Mutating a minibinder against a fatty-acid binding protein

The target is a cytosolic fatty-acid binding proteins domain-containing protein from Amniota.

Target sequence: MPVDFTGYWKMLANENFEEYLRALDVNVALRKIANLLKPDKEIVQDGDHMIIRTLSTFRNYIMDFQVGKEFEEDLTGIDDRKCMTTVSWDGDKLQCVQKGEKEGRGWTQWIEGDELHLEMRVEGVVCKQVFKKVH

Starting binder: SSKEFQDLIDFIERNEGNPNRRTVEELERRFLRYSGGDEFELLKRIDPEKFEALRPLIELMKENADDPAILRIAFEVYKEKLRQAAREVAAARQ

Backbone model:
């Protein structure tokens, strides 16, 4: 049975997010505001089709993609950039490459028990988030 | 009833179109007046993390009081946190 990310996930930890946003040129006041948000993740996985919803009281960010198929990602509301993004499997982990202006932009997502782990990267900066499955 | 949260929400709604330093100072005064009240004390007990997020937002507003665009964003986030707090406290009281 392949890894299934489907579920509703509540944030437990958000490490180094302000520095990650700084590397994306996000204003200091906005970085501090964003760091106070505790978004949930809602994931629906159907084979290689995935919808990942990052849900907060202020803003939602939605990714809807096919694994292995490059798409244009519109990061309006984050750093207002566009990337050519590909998500692929690396064993039991999802690997994401976000090609654009910023080097080394991407993320890795995996499951450890009832925890969703997300490592976001840009220009050598790493942000680590952990979520707990609620249902 | 959620008089404390609702007063803060109403204040923000009246001022979010053109916020400034005086608006932030008055929001802070109201927050401080209410922070020892029944609704805020219950919030501290049931969801301390949501309570602890409110004061840093006011401090951010004070630091950026000359930037209305930042103030509008902070007001919107603060208002939504207050709405969530009000619903949470109301649910806990039932």
């Amino acid at each position: 049975m392949p890894v299934d990310f489907t579920g509703y996930w509540k944030m437990l930890a958000n490490e180094n997010f302000e520095e990650y946003l700084r590397a994306l040129d996000v204003n200091v006041a906005l970085r501090k505001i964003a760091n106070l948000l505790k978004p949930d993740k809602e994931i629906v996985q159907d084979g290689d089709h995935m919808i990942i919803r990052t849900l907060s009281t202020f803003r939602n960010y939605i990714m809807d993609f096919q694994v292995g198929k490059e798409f244009e990602e519109d990061l309006t509301g984050i750093d207002d950039r566009k990337c050519m993004t590909t998500v692929s499997w690396d064993g039991d982990k999802l690997q994401c490459v976000q090609k654009g202006e910023k080097e080394g932009r991407g993320w890795t997502q995996w499951i450890e028990g009832d925890e969703l782990h997300l490592e976001m990267r840009v220009e050598g900066v790493v942000c680590k988030q952990v979520f707990k499955k609620v249902h | 009833s959620s008089k404390e949260f609702q007063d803060l929400i109403d204040f923000i709604e009246r001022n979010e179109g053109n916020p400034n330093r005086r608006t932030v100072e008055e929001l802070e005064r109201r927050f401080l007046r209410y922070s020892g009240g029944d609704e805020f004390e219950l919030l501290k007990r049931i969801d301390p993390e949501k309570f602890e997020a409110l004061r840093p937002l006011i401090e951010l507003m004070k630091e950026n009081a000359d930037d209305p665009a930042i103030l509008r964003i902070a007001f919107e986030v603060y208002k939504e946190k207050l709405r969530q707090a009000a619903r949470e406290v109301a649910a806990a009281r039932q």

Every structure and outcome here reflects how a prediction model sees the interface, and none is a lab measurement.

1. What happens when the binder takes three mutations, Glu49 to Phe, Leu57 to Gln and Ile70 to Val? Glu49 forms a salt bridge with target Lys38, Leu57 rests on target Leu36, and Ile70 meets target Ala29 and Leu30. By the model, this variant is much less likely to bind than the starting design. It has no reliable placement, perhaps because a charge pair and nonpolar packing are disturbed together.

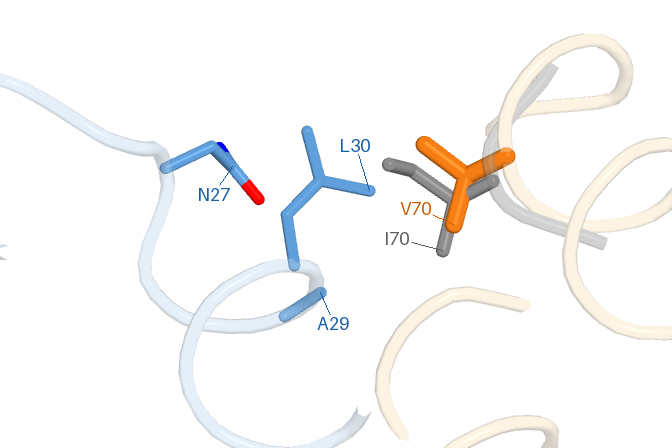
Binder Ile70 to Val, overlaid on the earlier pose, with the old side chain gray, the new one orange and target Asn27, Ala29 and Leu30 blue. Here and below, any dashes link polar atoms that lie close in one sampled model; the text goes by what most predictions agree on, which may be fewer bonds.

2. How about Glu49 to Lys, Leu57 to Ala and Glu80 to Trp? The original residues touch target Lys38, Leu36 and Thr57, respectively. The modelled interaction gets far weaker. Lys49 could repel the target's lysine and alanine offers less surface to pack, but neither effect is isolated.

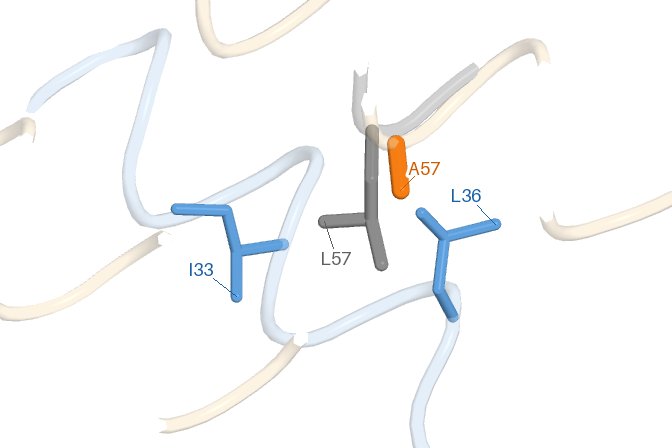
Binder Leu57 to Ala, overlaid on the earlier pose, near target Ile33 and Leu36.

3. What does Glu49 to Leu do alone? It replaces the helix 4 partner of target Lys38 with a hydrocarbon side chain. The variant is predicted to bind more weakly, and its position on the target becomes uncertain. The missing salt bridge is the likely cause.

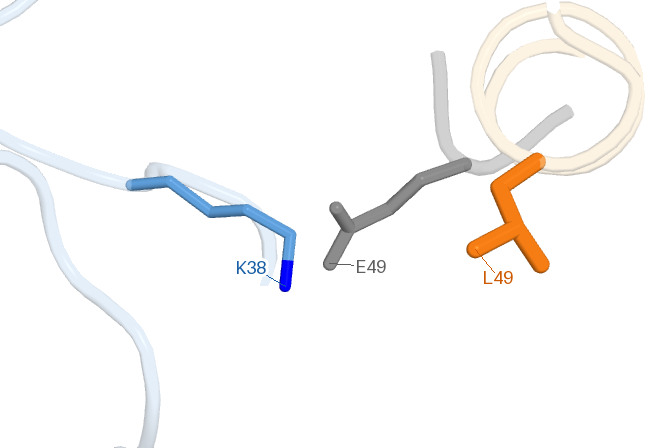
Binder Glu49 to Leu beside target Lys38.

4. What follows from Leu60 to Arg? This helix 4 leucine lies against target Lys32 and Ile33. The mutation is predicted to be severely damaging. A positive charge probably sits poorly between a lysine and a nonpolar isoleucine.

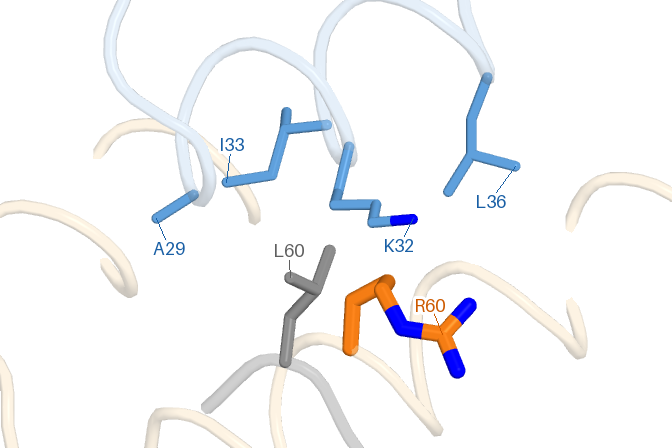
Binder Leu60 to Arg with target Ala29, Lys32, Ile33 and Leu36.

5. How does Asn64 to Leu fare? Asn64, further along helix 4, only grazes target Ala29. The model finds binding much less likely. It offers no dependable arrangement of the pair, and so faint an original contact does not explain the loss.

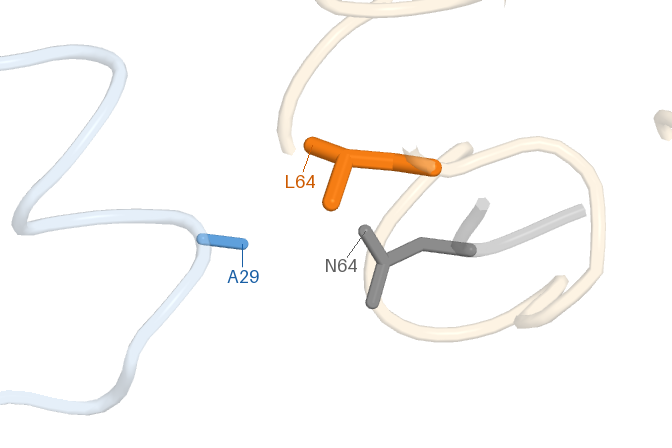
Binder Asn64 to Leu beside target Ala29.

6. What if Asn64 to Gly comes with Ile73 to Phe and Gln84 to Arg? Asn64 brushes target Ala29, while Ile73 and Gln84 on helix 5 meet target Leu30 and Thr57. Predicted binding is far weaker. Glycine may loosen the helix, or the ring may crowd the interface.

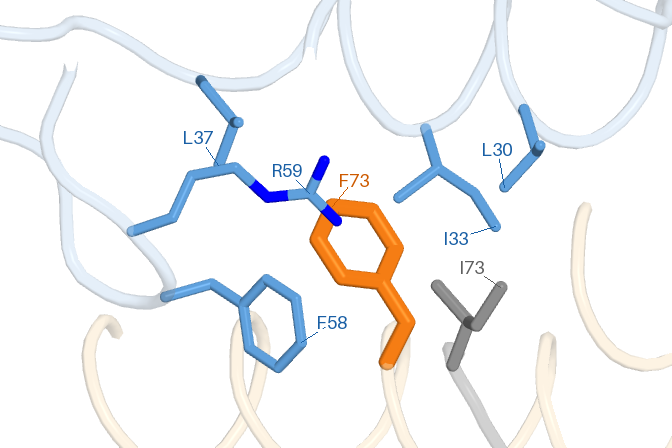
Binder Ile73 to Phe among target Leu30, Ile33, Leu37 and Phe58.

7. What is the effect of Ala74 to Ile? This small helix 5 residue lies just within reach of target Ile33. The modelled interaction weakens sharply. There may be too little room here for a branched side chain.

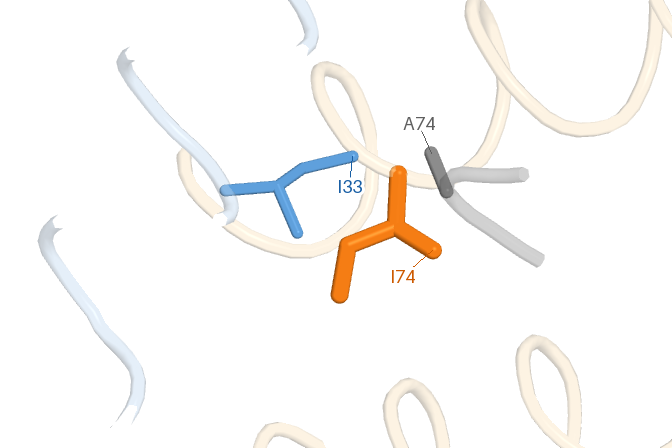
Binder Ala74 to Ile next to target Ile33.

8. What comes of Glu49 to Tyr? An aromatic ring replaces the acid that pairs with target Lys38. Binding becomes less likely, by the model. As with leucine, a neutral residue seems unable to stand in for the negative charge, even when it can form hydrogen bonds.

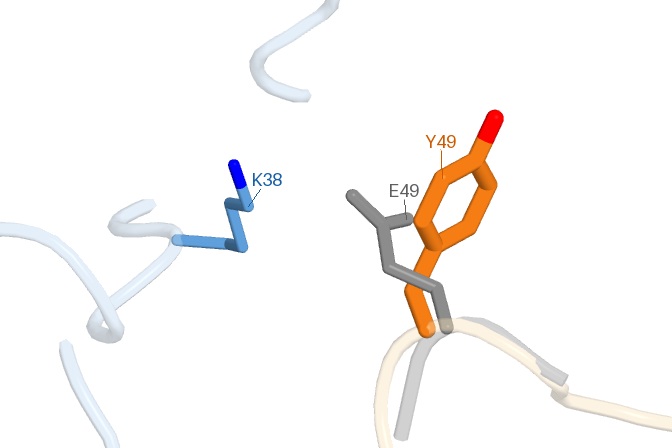
Binder Glu49 to Tyr, overlaid on the earlier pose, near target Lys38.

9. How does helix 5 respond to Ala74 to Trp, Glu76 to Gln and Val77 to Ser? Ala74 skims target Ile33, Glu76 leans on target Phe58, and Val77 touches both. The combination is predicted to be highly damaging, so the starting design stays. Crowding by tryptophan and loss of valine's nonpolar surface are both plausible causes.

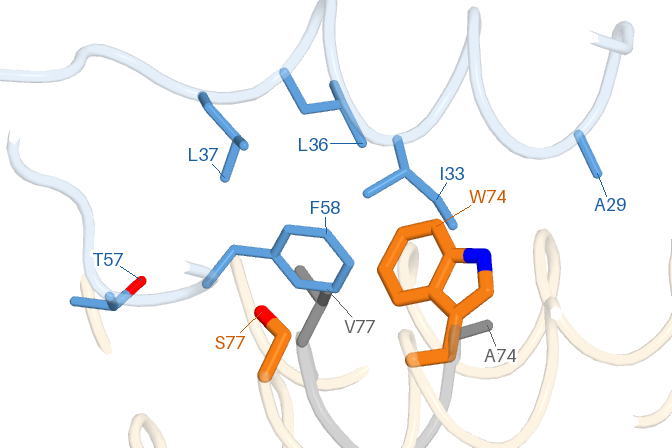
Binder Val77 to Ser and Ala74 to Trp near target Ile33, Leu37 and Phe58.

10. What does Lys81 to Phe change? From helix 5, the lysine donates a hydrogen bond to the backbone of target Leu36. This variant is predicted to bind much more tightly and becomes the best design so far. Phe81 settles against target Leu37 and Thr57, and covering that surface is probably worth more than a hydrogen bond that competes with water.

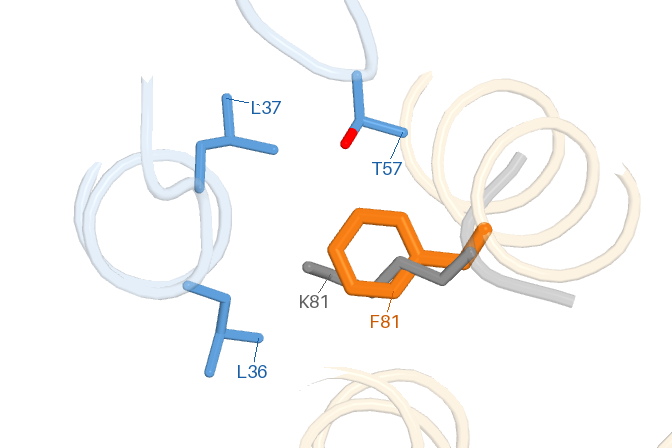
Binder Lys81 to Phe with target Leu36, Leu37 and Thr57.

11. With Phe81 in place, what does Ile70 to Leu do? Ile70, on helix 5, nestles against target Ala29 and Leu30. The modelled interaction gets much weaker. Leucine reaches the same residues, so the contacts give no explanation, though the position of the side chain's branch may matter.

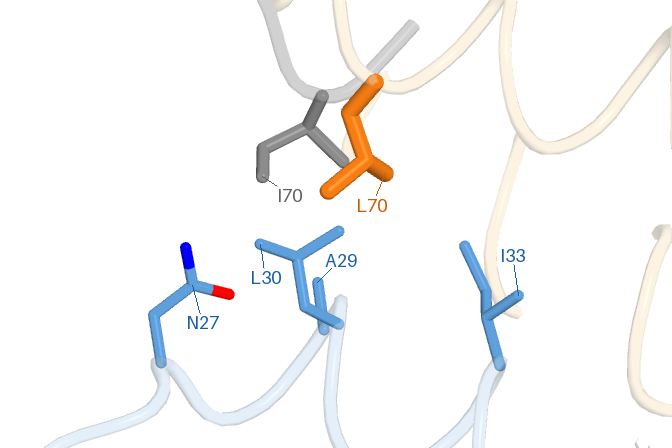
Binder Ile70 to Leu with target Asn27, Ala29, Leu30 and Ile33.

12. How does Gln84 to Leu compare? In the best design so far, Gln84 makes only glancing contact with target Thr57. The variant is predicted to bind more weakly, even though Leu84 sits against that threonine. This site may prefer a polar side chain.

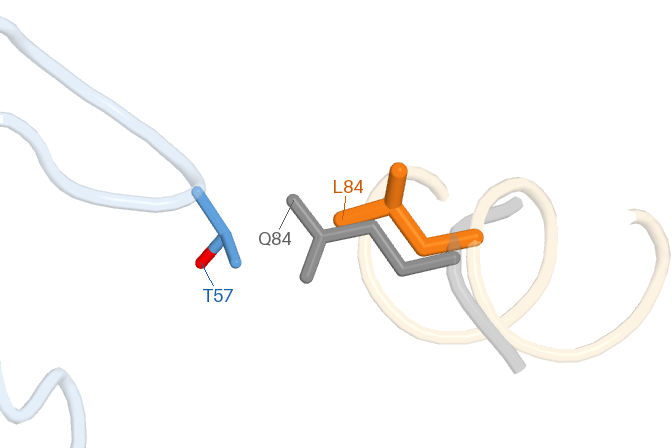
Binder Gln84 to Leu beside target Thr57.

13. What about Leu57 to Tyr, Asn64 to Ile and Gln84 to Asn? Leu57 presses on target Leu36, and the other two lightly touch target Ala29 and Thr57. The model rates binding far less likely and cannot place the binder with confidence. Tyrosine may be too bulky, but any of the mutations could contribute.

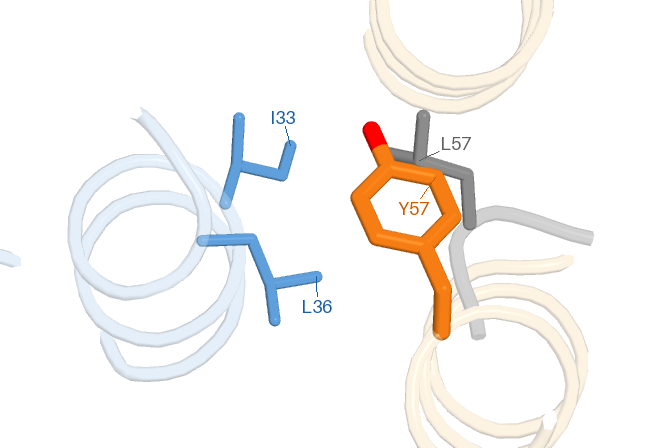
Binder Leu57 to Tyr near target Ile33 and Leu36.

14. Where do Asn64 to Glu, Glu76 to Gln and Phe81 to Arg lead? Asn64 grazes target Ala29, Glu76 contacts target Phe58 and now pairs with target Arg59, and Phe81 covers target Leu37 and Thr57. Together they are predicted to be very damaging. Glu64 meets Ala29, Gln76 keeps Phe58 without the salt bridge, and Arg81 hydrogen bonds to the backbone of target Leu36, as lysine did. Nearby packing also shifts, but losing the ring and the charge pair may matter more.

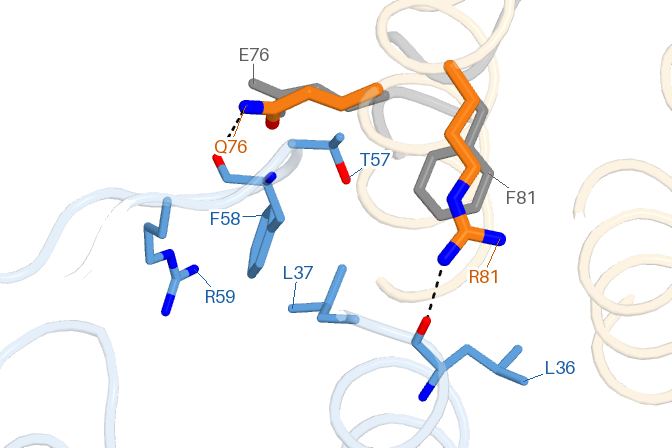
Binder Phe81 to Arg and Glu76 to Gln with target Leu36, Leu37, Thr57, Phe58 and Arg59.

15. What results from Phe81 to Val? The residue facing target Leu37 and Thr57 stays nonpolar but shrinks. Binding is expected to be much weaker. Val81 keeps Thr57, which binder Gln84 also meets, but misses Leu37, and binder Ile70 loses target Leu30. Position 81 appears to need reach as well as hydrophobicity.

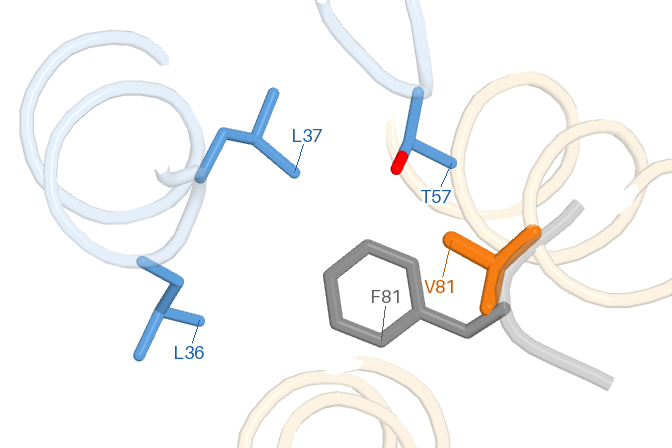
Binder Phe81 to Val with target Leu36, Leu37 and Thr57.

16. How does helix 4 take Glu49 to Met, Pro56 to Val and Leu57 to Phe? Glu49 at this point hardly reaches target Lys38, while Pro56 and Leu57 both rest on target Leu36. The modelled interaction becomes far weaker, leaving no trustworthy pose. A ring at 57 may fit poorly, though it is never tested alone.

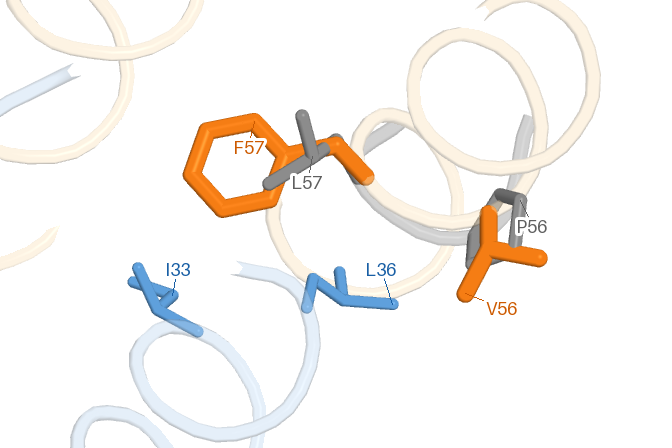
Binder Leu57 to Phe and Pro56 to Val, overlaid on the earlier pose, near target Ile33 and Leu36.

17. What happens with Glu80 to Gly? It removes a helix 5 side chain that lies against target Thr57. The variant is more likely to bind, by the model, and Gly80 joins Phe81 in the best design so far. Glycine scarcely contacts Thr57, binder Gln84 now rests there, and Phe81 trades Thr57 for target Leu36. Removing bulk or charge may let the helix sit more comfortably against the target's loops.

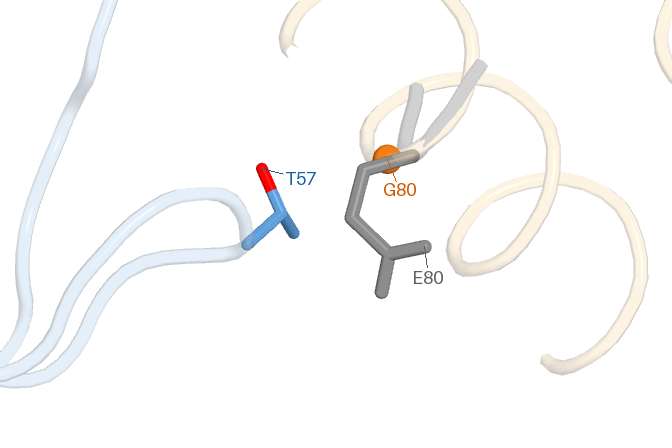
Binder Glu80 to Gly beside target Thr57.

18. What do Ser2 to Leu, Pro56 to Lys and Gln84 to Glu do together? Ser2, in a loop, has no lasting contact with the target, while Pro56 touches target Leu36 and Gln84 touches target Thr57. The set is predicted to be advantageous and is kept. Lys56 and Glu84 retain those partners, and Leu2 still has none. Binder Glu49 regains its salt bridge to target Lys38, and binder Ile73 gains target Ile33. The helices may have shifted subtly, but no single mutation can take the credit.

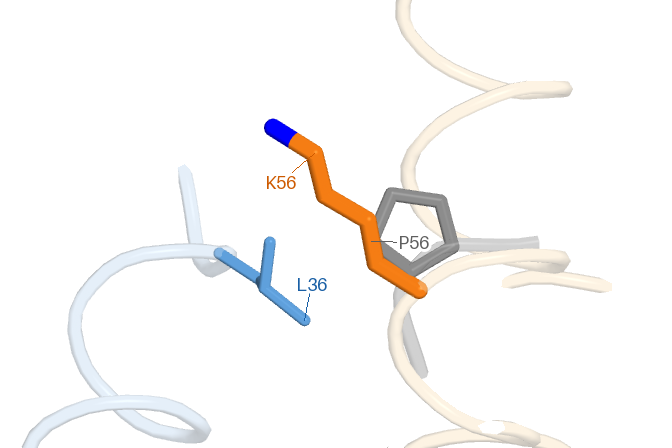
Binder Pro56 to Lys beside target Leu36.

The best design overall carries Ser2 to Leu, Pro56 to Lys, Glu80 to Gly, Lys81 to Phe and Gln84 to Glu. The model is confident in its interface and finds it far more likely to bind than the starting design.

Final binder: SLKEFQDLIDFIERNEGNPNRRTVEELERRFLRYSGGDEFELLKRIDPEKFEALRKLIELMKENADDPAILRIAFEVYKGFLREAAREVAAARQ

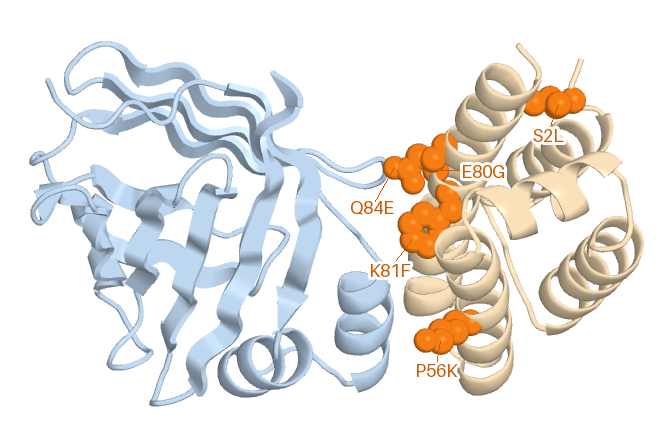
The whole final complex, with the target pale blue, the binder pale orange and side chains that differ from the start as orange spheres.

For this target, the predictions favor a binder that covers a largely nonpolar patch formed by a helix and neighboring loops. On binder helix 4, Lys56 and Leu57 meet target Leu36, and Leu60 meets target Lys32 and Ile33. On helix 5, the aliphatic Ile70, Ile73 and Val77 cover target Ala29, Leu30, Ile33 and Phe58, with binder Glu76 also against Phe58.

The clearest predicted preference is for a large nonpolar side chain at binder position 81, where phenylalanine reaches target Leu37. Around it, the model favors glycine over glutamate at 80, a polar residue at 84 beside target Thr57, and an acid at 49 opposite target Lys38.

The predictions argue against lysine or valine at binder position 81, arginine at 60, leucine at 64 or 84, and extra bulk at 74. They also favor keeping isoleucine at 70, where even its isomer leucine fares much worse.